# Editing a helical minibinder against a bacterial STAS/SEC14 domain-containing protein

Target sequence: MLKLLSGFDHDTVAIRASGVVTGEDYDQELLPVIEEKLKDHACIKLWYEFDEAFEGISVGTLWDDAKLGLFHLTDFYRVAFITDSRLVAGMANALAYMIPCPVKVFERSETGQALQWMKESETSETV

Starting binder sequence: SERRERRRRLRERLREAYPELMKPFIAEIIEVAEGGDPDAAEEILRIIRRYGRRFRRVRRRIASQ

The two are predicted to dock like this:
């Protein structure tokens, strides 16, 4: 499941992944918020947190060609992944190659550092 | 500024190219994730790394145009 987090800047989408994350979670919880933010912002930030209960991602036949255009990977200008899992951190670091903006991975004990990093101005070109 | 405008144009070109790159990547992820294999997580990581190199190559090509 995905849960929206409050208390972040207005140009930020913040979520926590717990248990099994599904295509319905993406369609119902994450995508609408991203699209609403993009109405008022040319680019947005992403805070993606994985808690101890996170088990994995369930992707079914609901992921069709139309959904591929809805990933919005090019609409982010800063992405933070928060996880204590070495496997999830490895996945996040590999996914960073697909995201054309600054991406960092933090441990849950480093949340203060992650919050500070998310508030820094965009200062470098990432391709 | 010129820097913001250049970044905007780059984003637009990437947005046009990304769906065709995402299609085979997501198809491989779905196949492994639905298989129930105890090694699925490691296989997914290998798929992400393989496709990450492909995405980076496309980004570099587009950025050089």
């Amino acid at each position: 499941m995905l849960k929206l987090l409050s208390g972040f800047d207005h140009d930020t989408v913040a979520i926590r992944a717990s248990g099994v994350v599904t295509g319905e979670d993406y369609d119902q919880e994450l995508l609408p918020v991203i699209e609403e933010k993009l109405k008022d912002h040319a680019c947005i930030k992403l805070w993606y947190e994985f808690d101890e209960a996170f088990e994995g991602i369930s992707v079914g036949t609901l992921w069709d060609d139309a959904k591929l255009g809805l990933f919005h990977l090019t609409d982010f200008y800063r992405v933070a992944f928060i996880t204590d899992s070495r496997l999830v951190a490895g996945m996040a670091n590999a996914l960073a190659y697909m995201i054309p903006c600054p991406v960092k991975v933090f441990e849950r004990s480093e949340t203060g550092q992650a919050l500070q990093w998310m508030k820094e101005s965009e200062t470098s070109e990432t391709v | 500024s010129e820097r913001r405008e250049r970044r905007r144009r780059l984003r637009e070109r990437l947005r046009e190219a990304y769906p065709e790159l995402m299609k085979p990547f997501i198809a491989e992820i779905i196949e492994v994730a639905e298989g129930g294999d105890p090694d699925a997580a490691e296989e997914i990581l290998r798929i992400i790394r393989r496709y990450g190199r492909r995405f980076r190559r496309v980004r570099r090509r587009i950025a050089s145009q």

The 65-residue binder laid two helices across a largely hydrophobic face of the STAS/SEC14 domain-containing protein. Helix 1 covered target W63, L68, F71 and L73, helix 2 followed the target helix from G90 to M98, and both reached target P100.

All structures and outcomes here were computed, with nothing measured in a lab. Each variant was built on and compared with the template, the best design up to that point.

## 1. A41M/R53P

Tighter binding was computed for A41M/R53P, which became the template. On binder helix 2, alanine had only grazed target L87 and M91, whereas methionine packed against both and reached F54, G56 and I57. Position 53 stayed marginal to target Y97. Filling hydrophobic space at 41 is the likelier explanation, though the edits were not separated.

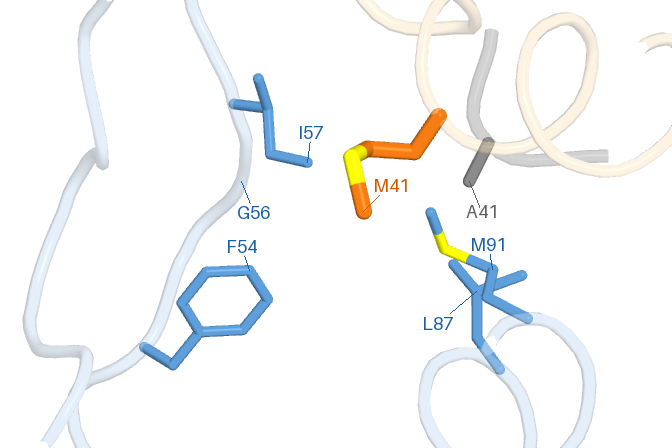
A41M beside target F54, I57, L87 and M91, with the old side chain gray, the new one orange and target residues blue. Throughout, dashed lines are the polar contacts of just the one model drawn; the description keeps to bonds found in a majority of the models.

## 2. I48F

When assessed, I48F underperformed the template in predicted binding. Both side chains met target M91, A94 and L95 from helix 2, but binder M41 lost target L87. Despite new contacts elsewhere, the bulkier ring may have disturbed neighboring packing.

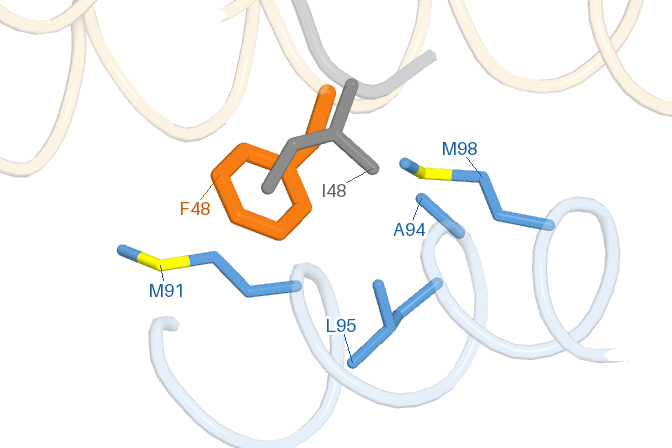
I48F beside target M91, A94, L95 and M98.

## 3. E34R/R59G

Here E34R/R59G sharply lowered predicted binding, leaving no reliable binding pose. Binder E34 had only brushed target G60, but R59 had hydrogen-bonded to the backbone of target A96 and Y97 and rested on P100. Losing that side chain plausibly hurt, although the charge reversal may also have contributed.

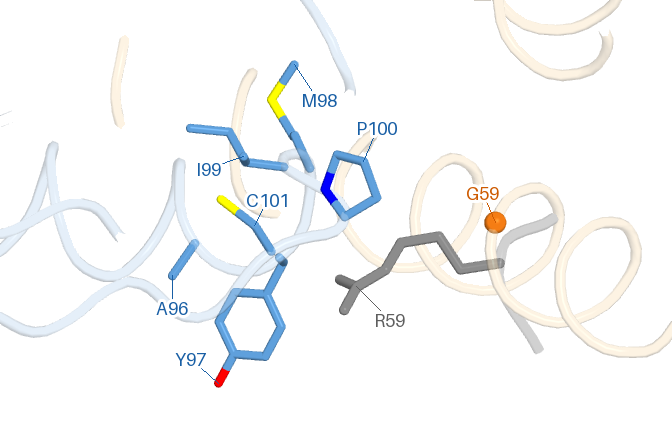
R59G beside target A96, Y97 and P100.

## 4. R59Q

Much tighter binding was computed for R59Q, and it was carried forward. On helix 2, glutamine kept the hydrogen bond to the target Y97 backbone and the packing against P100, while binder R56 took over the bond to target A96. A shorter, neutral donor apparently suited this stretch of backbone better.

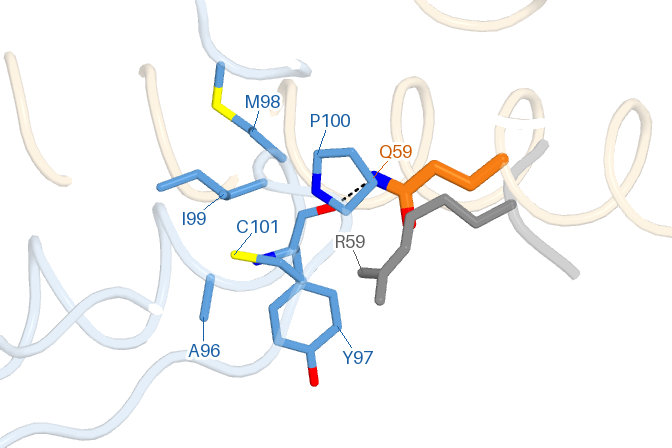
R59Q beside target A96, Y97 and P100.

## 5. E34G/E42D

E34G/E42D was predicted to perform like the template and was not kept. Glycine gave up packing against target T61, while neighboring binder A33 gained a backbone hydrogen bond with target V59, perhaps in compensation. Position 42 remained at the fringe of target L87.

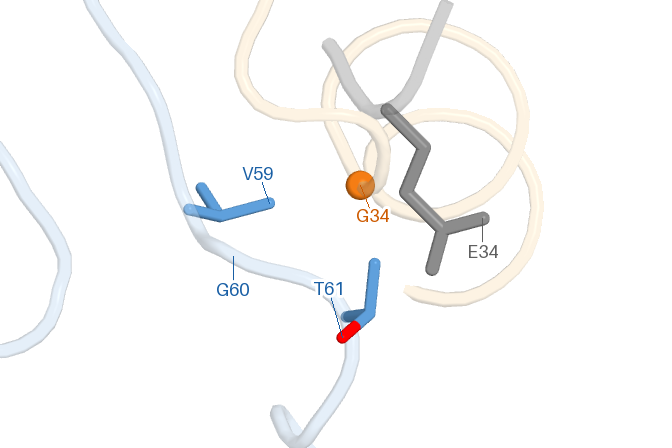
E34G beside target V59, G60 and T61.

## 6. R11S/M22I

Here R11S/M22I greatly lowered modelled binding. Both helix 1 edits shortened a side chain's reach: serine only skimmed target C43, where arginine had packed, and isoleucine held target F71 but lost L68 and L73. Either loss could explain the drop.

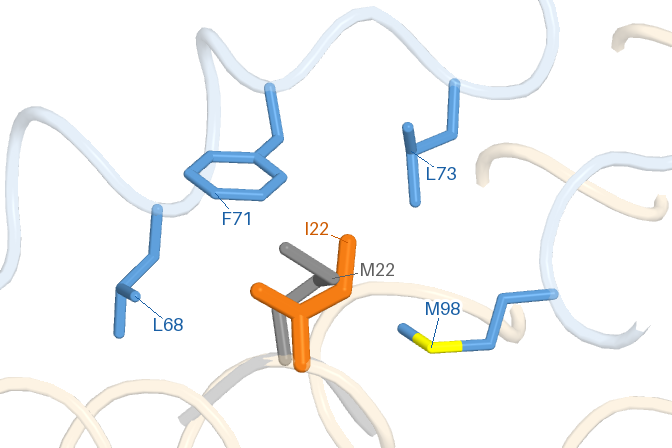
M22I beside target L68, F71 and L73.

## 7. R7N/M41E/G52Y

Far weaker binding was computed for R7N/M41E/G52Y, and the binder could not be placed with confidence. Binder R7 and G52 had made little contact, whereas M41 had nestled among target F54, I57, L87 and M91. Burying a carboxylate there would be costly, making M41E a likely but unproven cause.

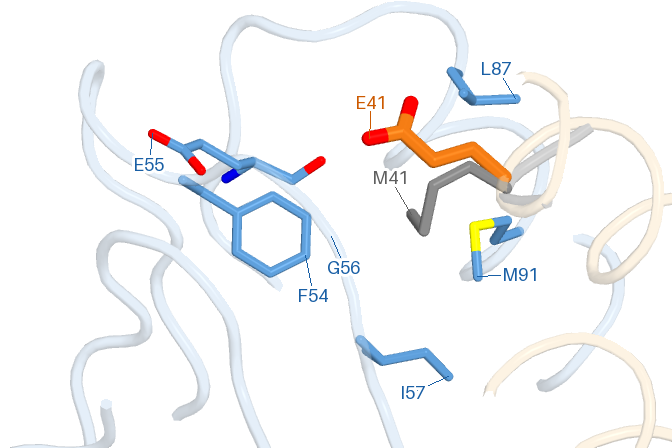
M41E laid onto the template's pose, near target F54, I57, L87 and M91.

## 8. F25M

On assessment, F25M fell short of the template's predicted binding. This helix 1 position still touched target M98, but binder Y18 lost target P100, and binder R56 lost its bond to target A96. The rigid ring may have braced the surrounding interface better than flexible methionine.

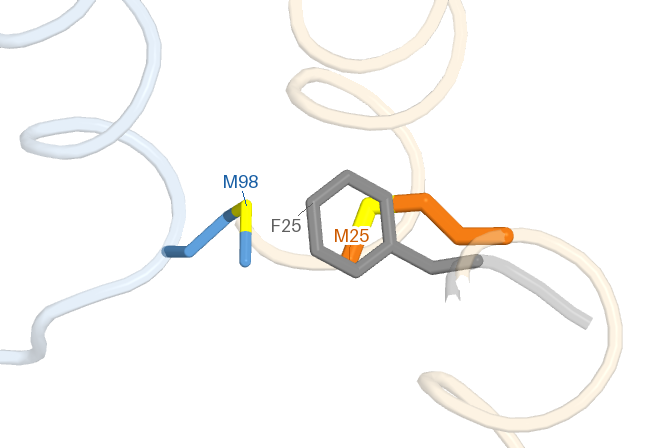
F25M beside target M98.

## 9. I26M

Here I26M kept predicted binding steady, and the template was unchanged. From helix 1, methionine retained target L68 and F71 and added W63, while binder R7 gained a salt bridge with target E125. Extra contacts did not by themselves make a better design.

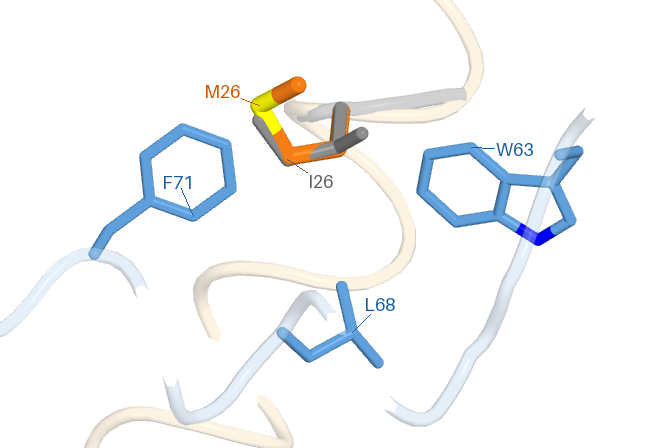
I26M beside target W63, L68 and F71.

## 10. I26R/L45D

The computation gave much weaker binding for I26R/L45D, with no dependable pose. Binder I26 had lain against target L68 and F71, and binder L45 against target L87, G90 and M91. Each helix now presented a charge to a nonpolar patch, probably with little to repay the loss of surrounding water.

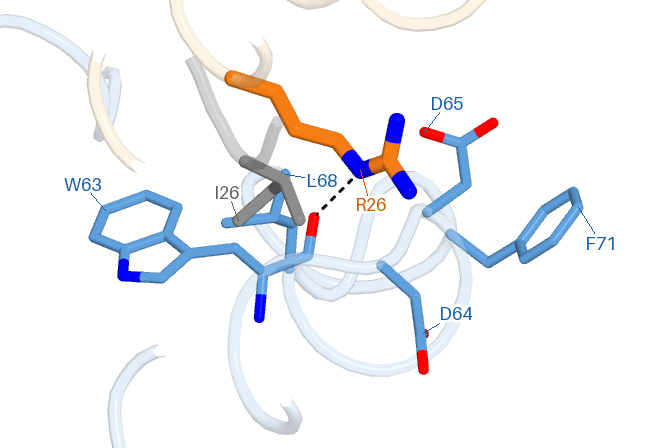
I26R beside target W63, D65, L68 and F71.

## 11. F25H/F55V

F25H/F55V was predicted to underperform the template by a wide margin, and its placement was uncertain. The two phenylalanines, one on each binder helix, had both contacted target M98. Aromatic rings pack well against methionine, and polar histidine together with small valine presumably covered it poorly.

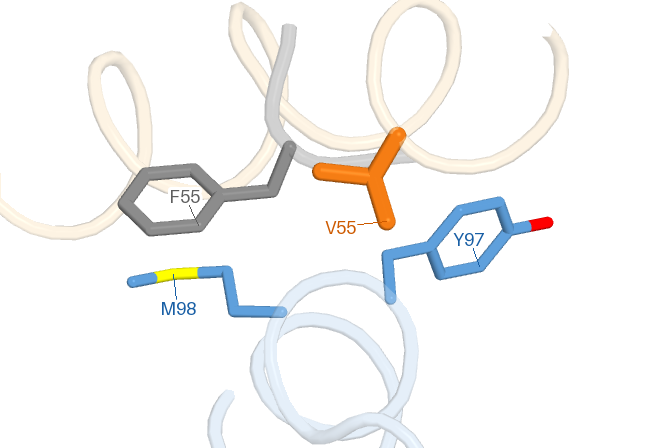
F55V laid onto the template's pose, near target Y97 and M98.

## 12. R3K/I48Y/G52W

Here R3K/I48Y/G52W steeply lowered expected binding, and no convincing complex emerged. Binder I48 had fitted against target M91, A94 and L95, with binder G52 just reaching target Y97 and M98. Two large rings may have crowded that helix, consistent with I48F. R3K also altered a residue salt-bridged to target E125.

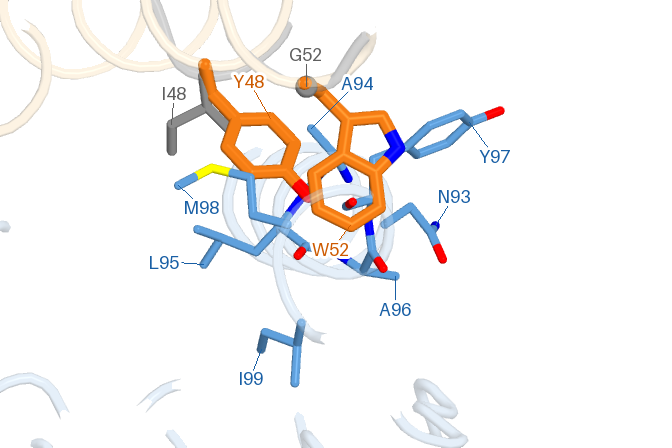
I48Y/G52W laid onto the template's pose, near target A94, L95, Y97 and M98.

## 13. F55M/Q59I

Much weaker binding was computed for F55M/Q59I, without a trustworthy pose. The variant removed both the ring against target M98 and the amide bonded to the target Y97 backbone. Isoleucine's side chain cannot donate a hydrogen bond, but either edit could have been responsible.

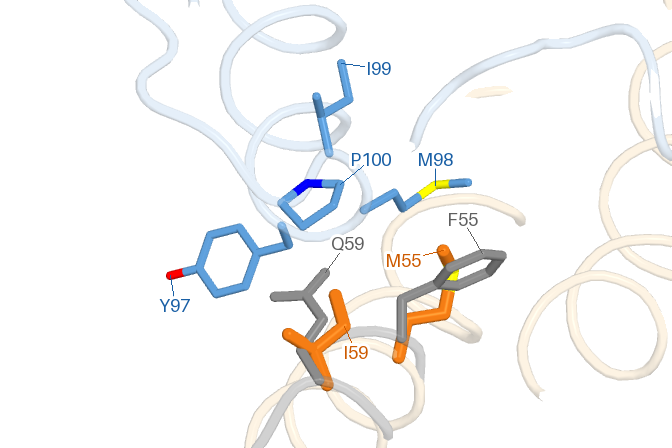
F55M/Q59I laid onto the template's pose, near target Y97, M98 and P100.

## 14. I26M/I30V/L45I

When assessed, I26M/I30V/L45I outperformed the template in predicted binding and replaced it. M26 added target W63, V30 kept target V59 and W63, and I45 kept target L87 and M91 while releasing G90. The backbone of binder A33 gained hydrogen bonds to target S58 and V59.

Because I26M alone had been neutral, the gain presumably required at least one of the other edits. The smaller valine may have let helix 1 settle closer to the target.

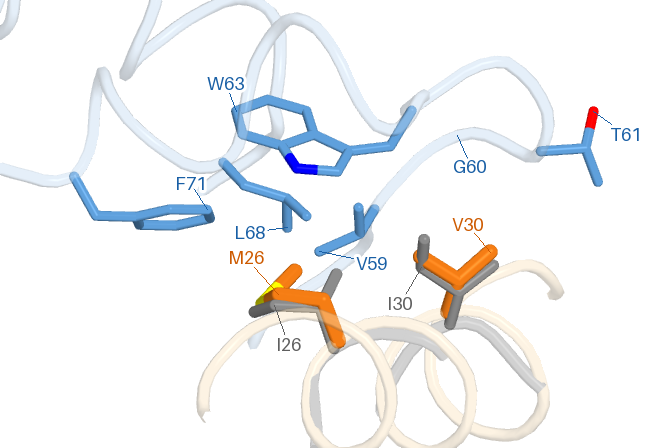
I26M/I30V beside target V59, W63, L68 and F71.

## 15. V30N/I44V/Q59L

Here V30N/I44V/Q59L greatly lowered predicted binding, and the pose shifted. Polar N30 no longer packed against target V59 and W63, V44 lost a faint contact with target I57, and L59 kept target P100 without bonding to Y97. Binder L14 and Y18 also lost contacts, so the damage was hard to assign.

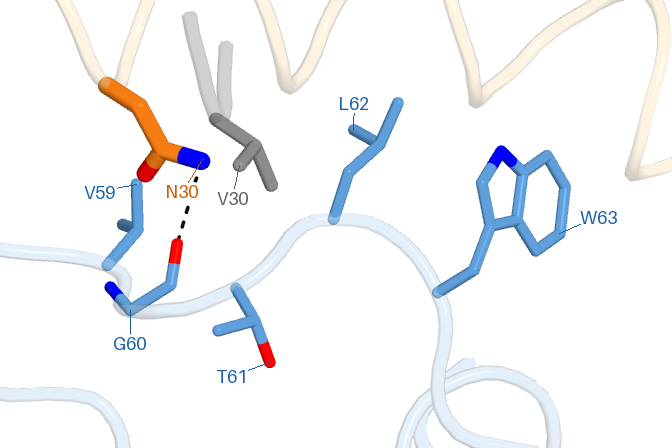
V30N beside target V59, G60, T61, L62 and W63.

## 16. F25V/Q59Y

Far weaker binding was computed for F25V/Q59Y. Valine scarcely reached target M98, and tyrosine touched target P100 but lacked the Y97 backbone bond. Helix 2 gained packing elsewhere, while binder M22 lost target L68 and L73, suggesting that helix 1 had loosened.

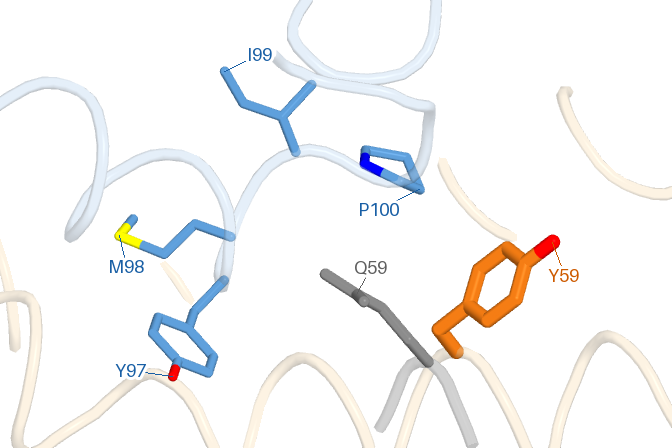
Q59Y beside target Y97, M98 and P100.

## 17. R3N/K23V/R49T

R3N/K23V/R49T was predicted to underperform the template. Positions 3 and 49 made little or no contact before or after. On helix 1, valine traded lysine's contacts with target D65 and L68 for W63, and binder M22 and M26 also lost target L68. Uncovering that leucine is a plausible cause.

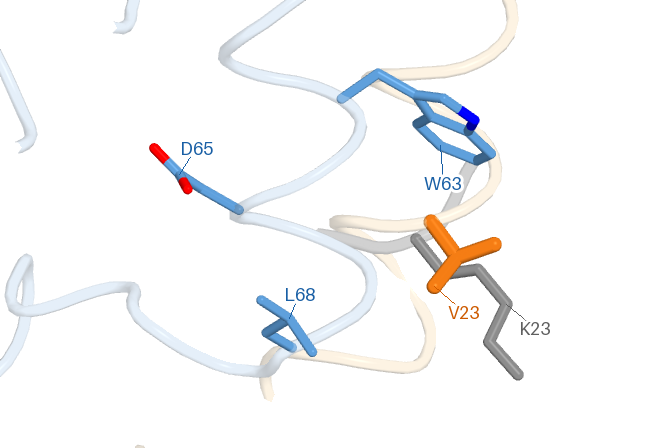
K23V beside target W63, D65 and L68.

## 18. K23R

Here K23R left modelled binding about level and was not adopted. Arginine preserved the packing against target L68 and formed a salt bridge with target D65. Surface salt bridges often add little because water competes for both partners, which may have applied here.

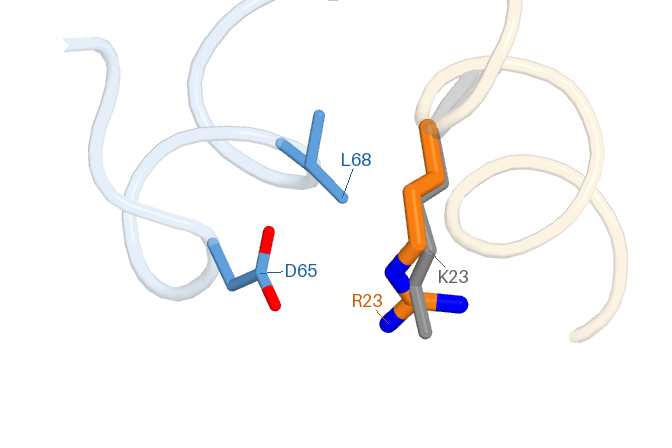
K23R beside target D65 and L68.

## 19. R11G/L14Q/R56L

Much weaker binding was computed for R11G/L14Q/R56L, whose pose was unresolved. Binder R11 had touched target C43, binder L14 had covered target T74 and P100, and binder R56 had bonded to the target A96 backbone while resting on Y97. Lost packing, a lost donor and glycine's tendency to loosen helices could all have contributed.

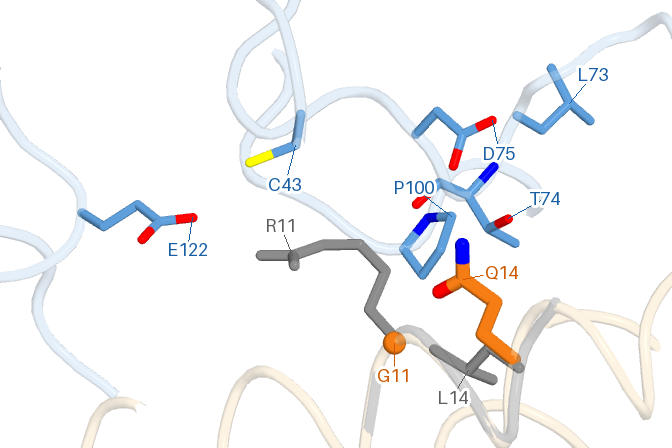
R11G/L14Q laid onto the template's pose, near target C43, T74 and P100.

## The resulting design

Variant 14 was the best overall, carrying I26M/I30V/A41M/L45I/R53P/R59Q. Its interface was modelled with confidence, and its predicted binding was far better than that of the starting binder.

Final binder sequence: SERRERRRRLRERLREAYPELMKPFMAEIVEVAEGGDPDAMEEIIRIIRRYGPRFRRVQRRIASQ

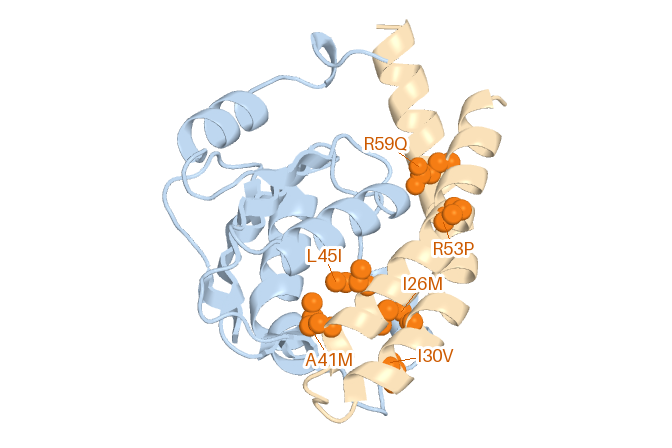
The final complex, with the target pale blue, the binder pale orange and side chains that differ from the start as orange spheres.

## What this target wants from a binder

The predictions favor a hydrophobic core with carefully matched side-chain sizes. On helix 1, binder M22, M26 and V30 covered the target patch of V59, W63, L68, F71 and L73. On helix 2, long binder M41 reached target F54 and I57, while aliphatic I45 and I48 followed the target helix from L87 to L95. Aromatic binder F25 and F55 flanked target M98.

Around that core, they favor hydrogen bonds to the target backbone, most clearly from glutamine at binder position 59, alongside Y18, R56 and the backbone of A33. Either lysine or arginine served at binder position 23, near target D65 and L68.

The predictions argue directly against phenylalanine at binder position 48 and methionine at 25. From combined edits, and so less certainly, they also argue against charges at 26, 41 and 45, polar residues at 14 and 30, shorter side chains at 11, 22 and 23, loss of the ring at 55, bulk at 52, and glycine or a hydrophobic or aromatic residue at 59.